A cysteine in a loop is the landmark of this site on bacterial peptide deformylase, the enzyme that removes the formyl group from newly made proteins. The binder is a helical minibinder of 77 residues. None of these designs has been made or tested, and all structures and outcomes are computed.

Target sequence: MRRRRKVVAVLPIRTFPDEVLKKKAKEIENINGDVAKLAQDMLETMYQAPGIGLAAPQVGESIRLIVFDISHKEEKPDPHILINPVITAFEGEEVMEEGCLSVPGVYAKVRRPAKIEVKGFDIDGNEVVMQVDGLMARVIQHEVDHLDGYLFIDRLSRIRRDMIKKKLLKAKAK

Starting binder: MSEYAEYLLGLMREYKARGDKEGFKAALRALMDFLNEARRRGEIPPGDPEFERFMSEARRLWRELFGNDEFNKFYNM

Structure prediction before any mutation:
């Protein structure tokens, strides 16, 4: 075997205003070993950050792959990998505070649907259908936004969004 | 690195003792931001026992103050 044994990597997380975060990510046409490796690296990156969700654009890959685990490996680990996720139904609304690994130090209340149905594929290429609410529904919607080039701050008023972006740009310039 | 995290845990313990839920949440946010930034800068190796200890202690203090498992809502998404 020419390659070393499996090694899980912690990947650099891209932060605003990195251009990869603004792109619409491409569908994954072939679920292969490279995608599986990336998904495993993304899960570890998420856990170590720490966080409960991560989308591939946040690690510099403009493809439609998300990972999440709202338990954060506590008590009953519940890791998920969704490929080409599509939210197919929405119900209700809920206001919940959000933070993002790609928007450091910023937290805000965001209104989103309370319940969703999401479809996608697992790492084995099997179709997955999930009907979820609560924190899981919130995390999935947050990560799917990344695949479409949106940050959670894009759901705030234009004035709040612009103020946050200005502050973040000032912090990076230092 | 651990000195500031220890300071923030100390604040969380004080806020817990006073029943100050808002102060506790603010200190928890600061701890999460600090750990996220330290990780980004490469100052925390994967699987670092100090990192795990800080997270375990924060979770324990949350349960004692709030009596629920909503700690995970404070993680970045």
């Amino acid at each position: 075997m020419r390659r070393r044994r499996k090694v899980v990597a912690v990947l650099p997380i891209r932060t605003f205003p990195d251009e990869v975060l603004k792109k619409k990510a491409k569908e994954i046409e072939n679920i292969n070993g490279d995608v599986a490796k990336l998904a495993q690296d993304m899960l570890e990156t998420m856990y170590q950050a720490p966080g409960i969700g991560l989308a591939a654009p946040q690690v510099g890959e403009s493809i439609r792959l998300i990972v999440f685990d709202i338990s954060h490996k506590e008590e009953k680990p519940d890791p998920h990998i969704l490929i080409n996720p599509v939210i197919t139904a929405f119900e209700g609304e809920e206001v919940m505070e959000e933070g993002c690994l790609s928007v450091p130090g910023v937290y805000a209340k965001v209104r989103r649907p309370a319940k969703i149905e999401v479809k996608g594929f697992d790492i084995d290429g099997n179709e997955v259908v999930m009907q979820v609410d609560g924190l899981m529904a919130r995390v999935i919607q947050h990560e799917v936004d990344h695949l479409d080039g949106y940050l959670f701050i894009d759901r705030l008023s234009r004035i709040r969004r612009d103020m946050i972006k200005k502050k973040l740009l000032k912090a990076k310039a230092k | 690195m651990s000195e500031y995290a220890e300071y923030l845990l100390g604040l969380m313990r004080e806020y817990k003792a006073r029943g100050d839920k808002e102060g506790f949440k603010a200190a928890l946010r600061a701890l999460m931001d600090f750990l996220n930034e330290a990780r980004r800068r490469g100052e925390i190796p994967p699987g670092d026992p100090e990192f795990e200890r800080f997270m375990s202690e924060a979770r324990r203090l949350w349960r004692e103050l709030f009596g629920n498992d909503e700690f995970n809502k404070f993680y970045n998404m």

That cysteine is target C100, and the binder's tail lies against it. Each candidate mutates the best design so far, and mutations always refer to the binder.

With R39H+F51Q in place, the binder is predicted to outperform the starting design. On helix 2, H39 gives up the arginine's hydrogen bonds to target Q48 but still rests against Q48 and A49. On helix 3, Q51 trades the phenylalanine's packing on target P50 for a hydrogen bond to the Q48 backbone, while binder M55 loses touch with P50. Either mutation could be responsible, and both are carried forward.

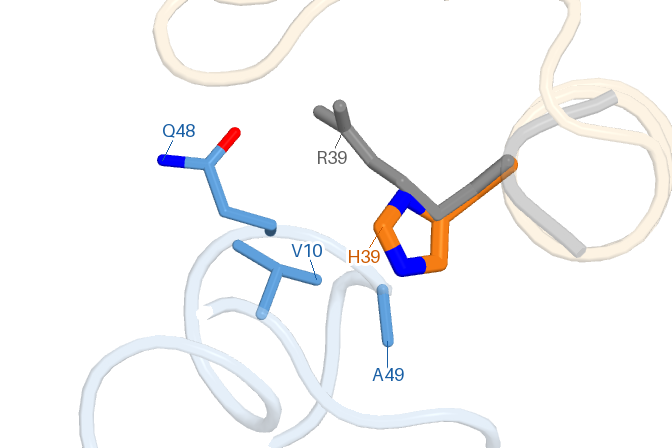
R39H near target V10, Q48 and A49, with the old side chain gray, the new one orange and target residues blue. In every panel, a dashed line is a polar contact in that particular model; the text counts only contacts that most of the models share.

Here R40I+K73I lowers predicted binding. R40 on helix 2 reaches target P104, whereas the shorter isoleucine finds no lasting partner. Position 73 on helix 4 touches target L135 either way, so the lost reach at 40 is the likelier cause.

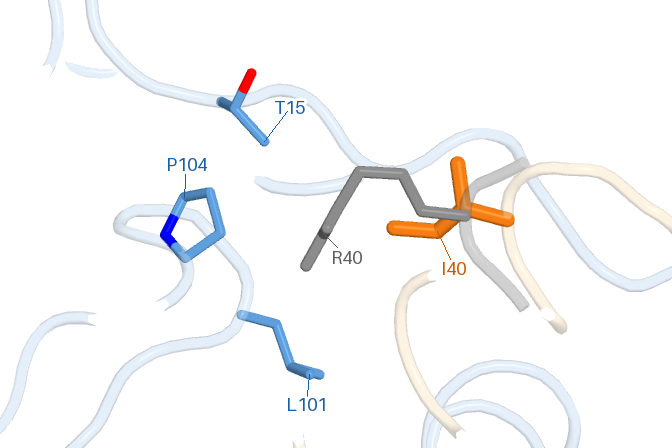
R40I with target T15, L101 and P104.

The next candidate, H39W+Y75N, falls far behind the best design so far in the prediction. W39 adds target V10, I13 and T45 to the histidine's contacts. In the tail, however, Y75 lies against target P50, G51, I52 and H72, hydrogen bonding to H72, and asparagine keeps only I52. Binder N36 and R40 also lose contacts. Removing the tyrosine ring may be the main cost, though the bulky tryptophan could contribute.

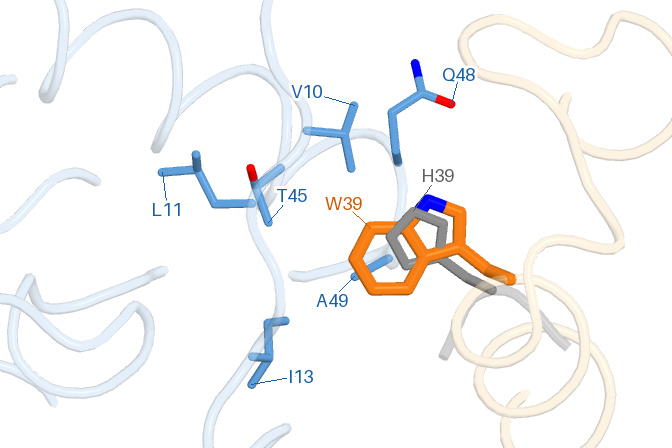
H39W among target V10, L11, I13, T45, Q48 and A49.

According to the structural model, A17E+N76S increases binding. Position 17 on helix 1 makes no lasting target contact in either form. In the tail, S76 keeps the main-chain hydrogen bond with target I52 and the packing on C100 and L101, dropping only G99. A smaller side chain may fit this loop more easily, but the contacts don't establish why the pair helps. Both mutations stay.

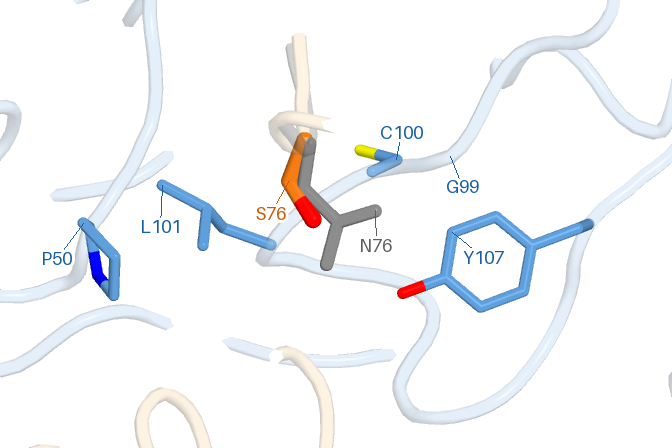
N76S beside target P50, G99, C100, L101 and Y107.

One would expect R59L+R63M to bind far more weakly than the best design so far. On helix 3, R59 forms a salt bridge with target E74, and R63 grazes E75. The variant cannot be placed reliably, so its contacts are unknown. Plausibly, two hydrophobic side chains are a poor match for this acidic loop.

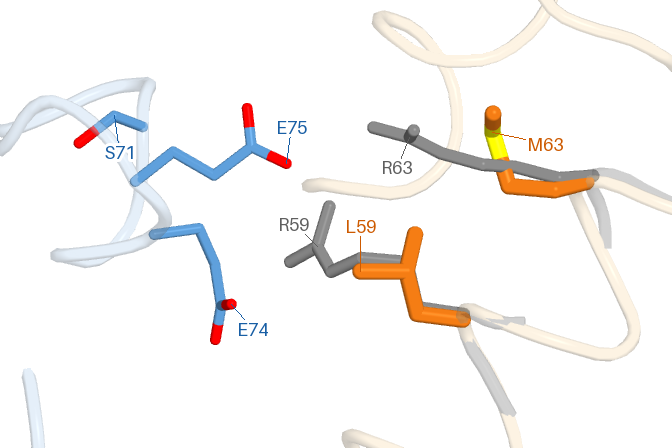
R59L+R63M laid onto the earlier design's pose, near target S71, E74 and E75.

With Y7A in place, the binder roughly matches the best design so far in predicted binding. Neither side chain at this helix 1 position keeps contact with the target, which probably explains the indifference. Y7 stays.

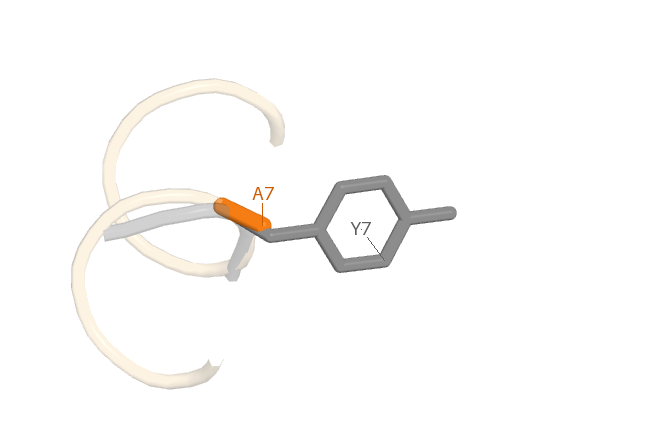
Y7A, with no target residue close enough to draw.

The pair K16R+N36R lowers modelled binding. Position 16 on helix 1 stays out of the interface. On helix 2, the N36 side chain hydrogen bonds to the backbone of target A49 and P50. Arginine keeps a main-chain bond and the L101 contact, and adds target P104, but loses those side-chain bonds. A short amide seems better sized for the job.

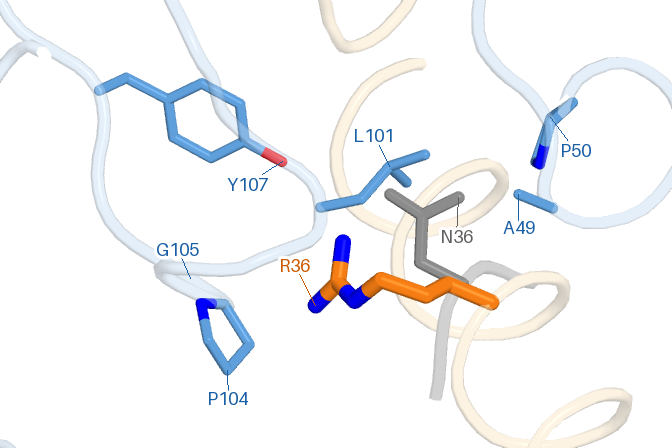
N36R with target A49, P50, L101, P104, G105 and Y107.

For N72G+S76R, the predicted standing is below the best design so far. Glycine removes the hydrogen bond from N72 on helix 4 to the backbone of target I70, and may loosen the helix. R76 gains target G99, Y107 and a bond to the V106 backbone, but binder D33 and N36 lose their packing on Y107 and L101 respectively. The arginine may be crowding its neighbors out.

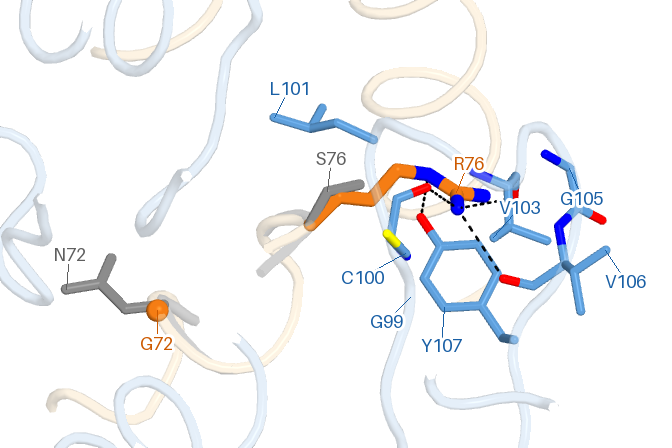
S76R, from N72G+S76R, with target G99, C100, L101, V103, G105, V106 and Y107.

The model has R29M+R40Q decreasing binding. On helix 2, M29 still touches target E97 and Y107 but cannot form the arginine's salt bridge with E97. Q40 exchanges target P104 for a hydrogen bond to the L101 backbone, and binder D33 stops packing on Y107. The missing charge pair is a reasonable suspect, although this is also another setback that involves replacing R40.

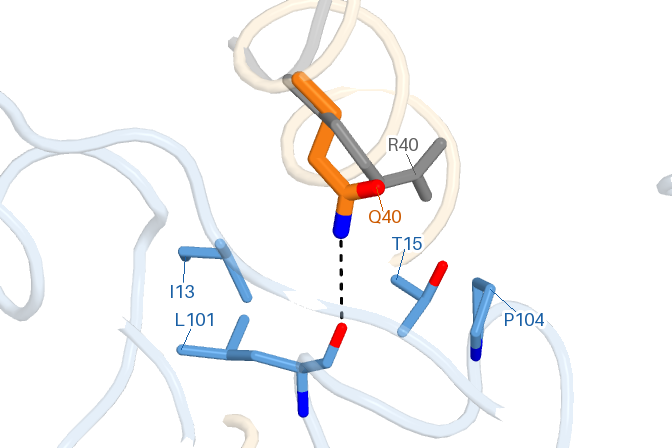
R40Q near target I13, T15, L101 and P104.

The M55L candidate should, by prediction, bind more tightly than the best design so far. The methionine on helix 3 has no lasting contact at this stage, while leucine settles against target P50. A branched, less flexible hydrophobic side chain probably suits the proline ring. This lone mutation earns the credit and is kept.

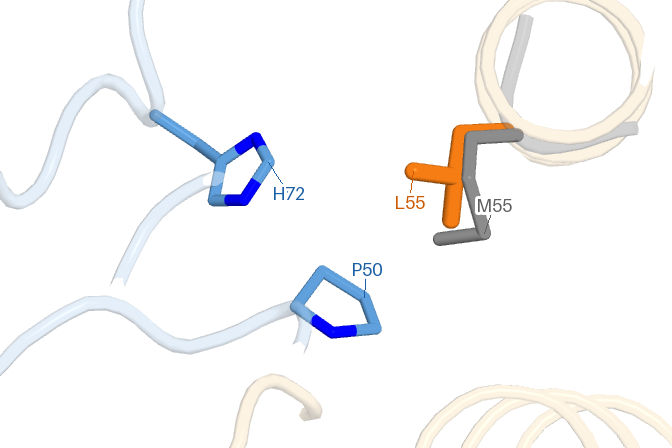
M55L with target P50 and H72.

With D33S in place, predicted binding is about level with the best design so far. D33 on helix 2 packs against target Y107 and hydrogen bonds to it, while serine only brushes G105 and Y107. Binder R29 gains packing on E97 and a backbone bond to Y107, which may compensate. D33 is retained.

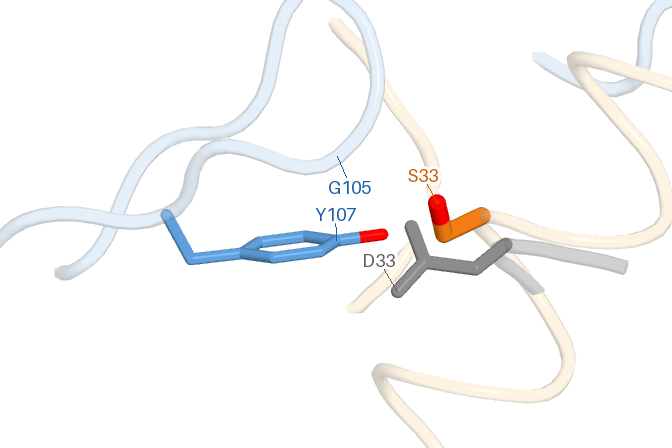
D33S beside target G105 and Y107.

Here N36F+P46Y lowers computed binding. F36 touches target I13, A49, L101 and P104 but cannot hydrogen bond to the A49 and P50 backbone. Y46, in the loop after helix 2, adds target Q48 to the proline's V10 contact. Meanwhile, binder L35 comes off P50, and H39 loses its packing on Q48 and A49. The new rings appear to displace more useful interactions than they supply.

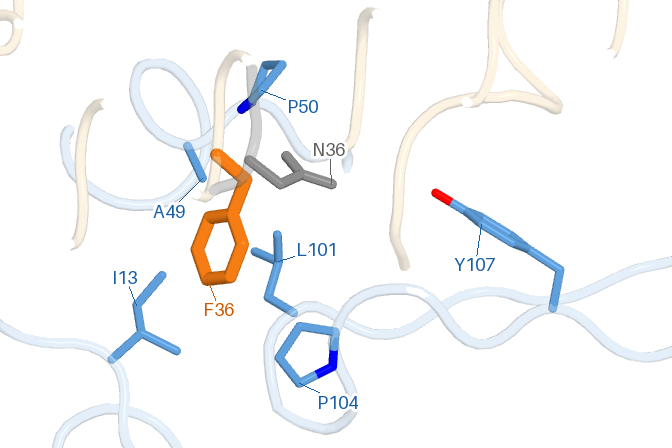
N36F among target I13, A49, P50, L101, P104 and Y107.

Next is H39A+E70G, predicted to stand about even with the best design so far. H39, which by now hydrogen bonds to the backbone of target Q48, gives way to an alanine that simply touches Q48 and A49. Binder I44 picks up a backbone bond to Q48 as G47 loses one. Position 70 on helix 4 has no lasting contact either way. The histidine looks dispensable, but neither mutation is adopted.

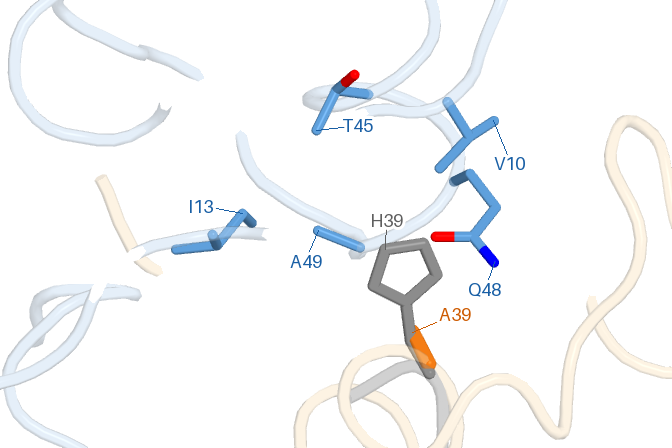
H39A with target V10, I13, T45, Q48 and A49.

According to the model, D33V+G47E sharply decreases binding. Beforehand, D33 bonds to target Y107, and the backbone of loop residue G47 bonds to target Q48. Afterward, there is no trustworthy arrangement to inspect. Since serine is tolerated at 33, losing the aspartate seems an insufficient explanation. The loop may need glycine's flexibility, or the branched valine may sit badly in the helix.

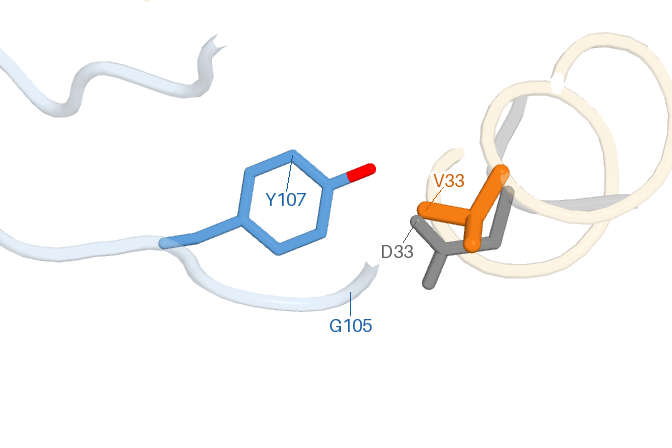
D33V laid onto the earlier design's pose, near target G105 and Y107.

One would expect L35F+N72M to bind more weakly than the best design so far. On helix 2, leucine rests on target P50, whereas phenylalanine only skims A49 and P50. M72 replaces the hydrogen bond to target I70 with packing along I70, S71 and H72. Binder R59 shifts from target E74 to H72 and E75, Y75 loses its H72 packing, and binder E52 ends up near the like-charged E74. Either disturbance could explain the drop.

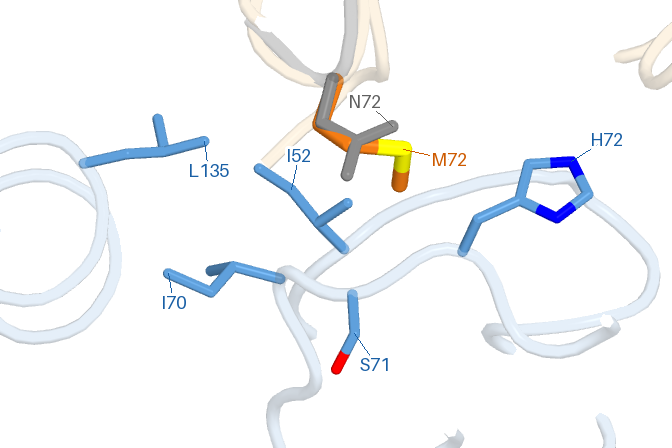
N72M with target I52, I70, S71, H72 and L135.

With D33E in place, the binder is predicted to roughly match the best design so far. Glutamate keeps a hydrogen bond to target Y107 and reaches the G105 backbone, while binder R40 gains a bond to the L101 backbone. The extra bonds bring no clear benefit, so D33 remains.

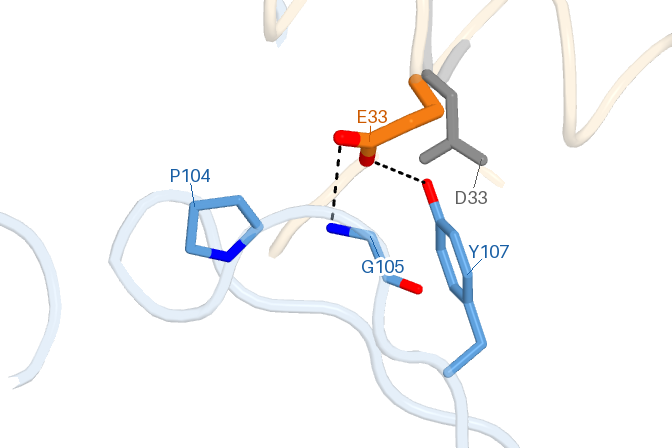
D33E with target P104, G105 and Y107.

The best design overall is A17E+R39H+F51Q+M55L+N76S, with a confidently modelled interface and predicted binding far better than the start.

Final binder: MSEYAEYLLGLMREYKERGDKEGFKAALRALMDFLNEAHRRGEIPPGDPEQERFLSEARRLWRELFGNDEFNKFYSM

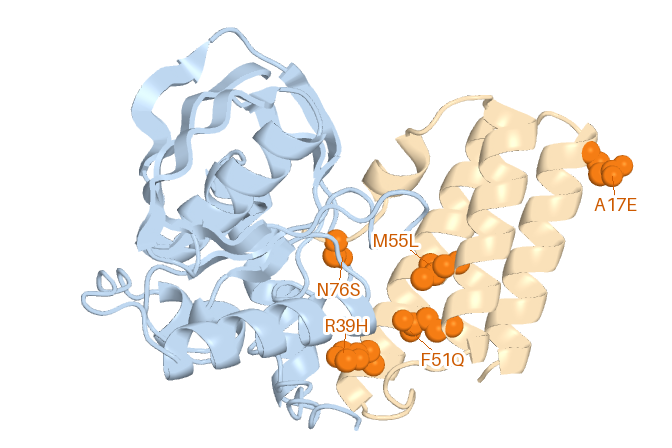
The final complex, with the target pale blue, the binder pale orange and side chains that differ from the start as orange spheres.

So what does this target want? The predictions favor a tail with a tyrosine at 75 against target P50 through I52 and H72, and a small residue at 76 beside C100, its backbone bonded to I52. M77, never varied, reaches target E98, R138, V139 and H142. Around target Q48 through P50, they favor leucines at 35 and 55 for packing, with N36 and Q51 bonding to the target's backbone. N72 does the same at target I70. Arginines at 29, 59 and 63 meet target E97, E74 and E75, and R40 reaches P104. Of the gains, only L55 is isolated, and most other preferences are inferred from paired mutations.

Position 33 accepts aspartate, glutamate or serine, and 39 can be as small as alanine. The predictions argue against removing the arginines facing the acidic patches, replacing N36 or N72 with side chains that lose their hydrogen bonds, and, more tentatively, changing G47. Be wary of adding bulk just to touch more of the target, since W39, R76 and F36 all do so in candidates predicted to bind more weakly.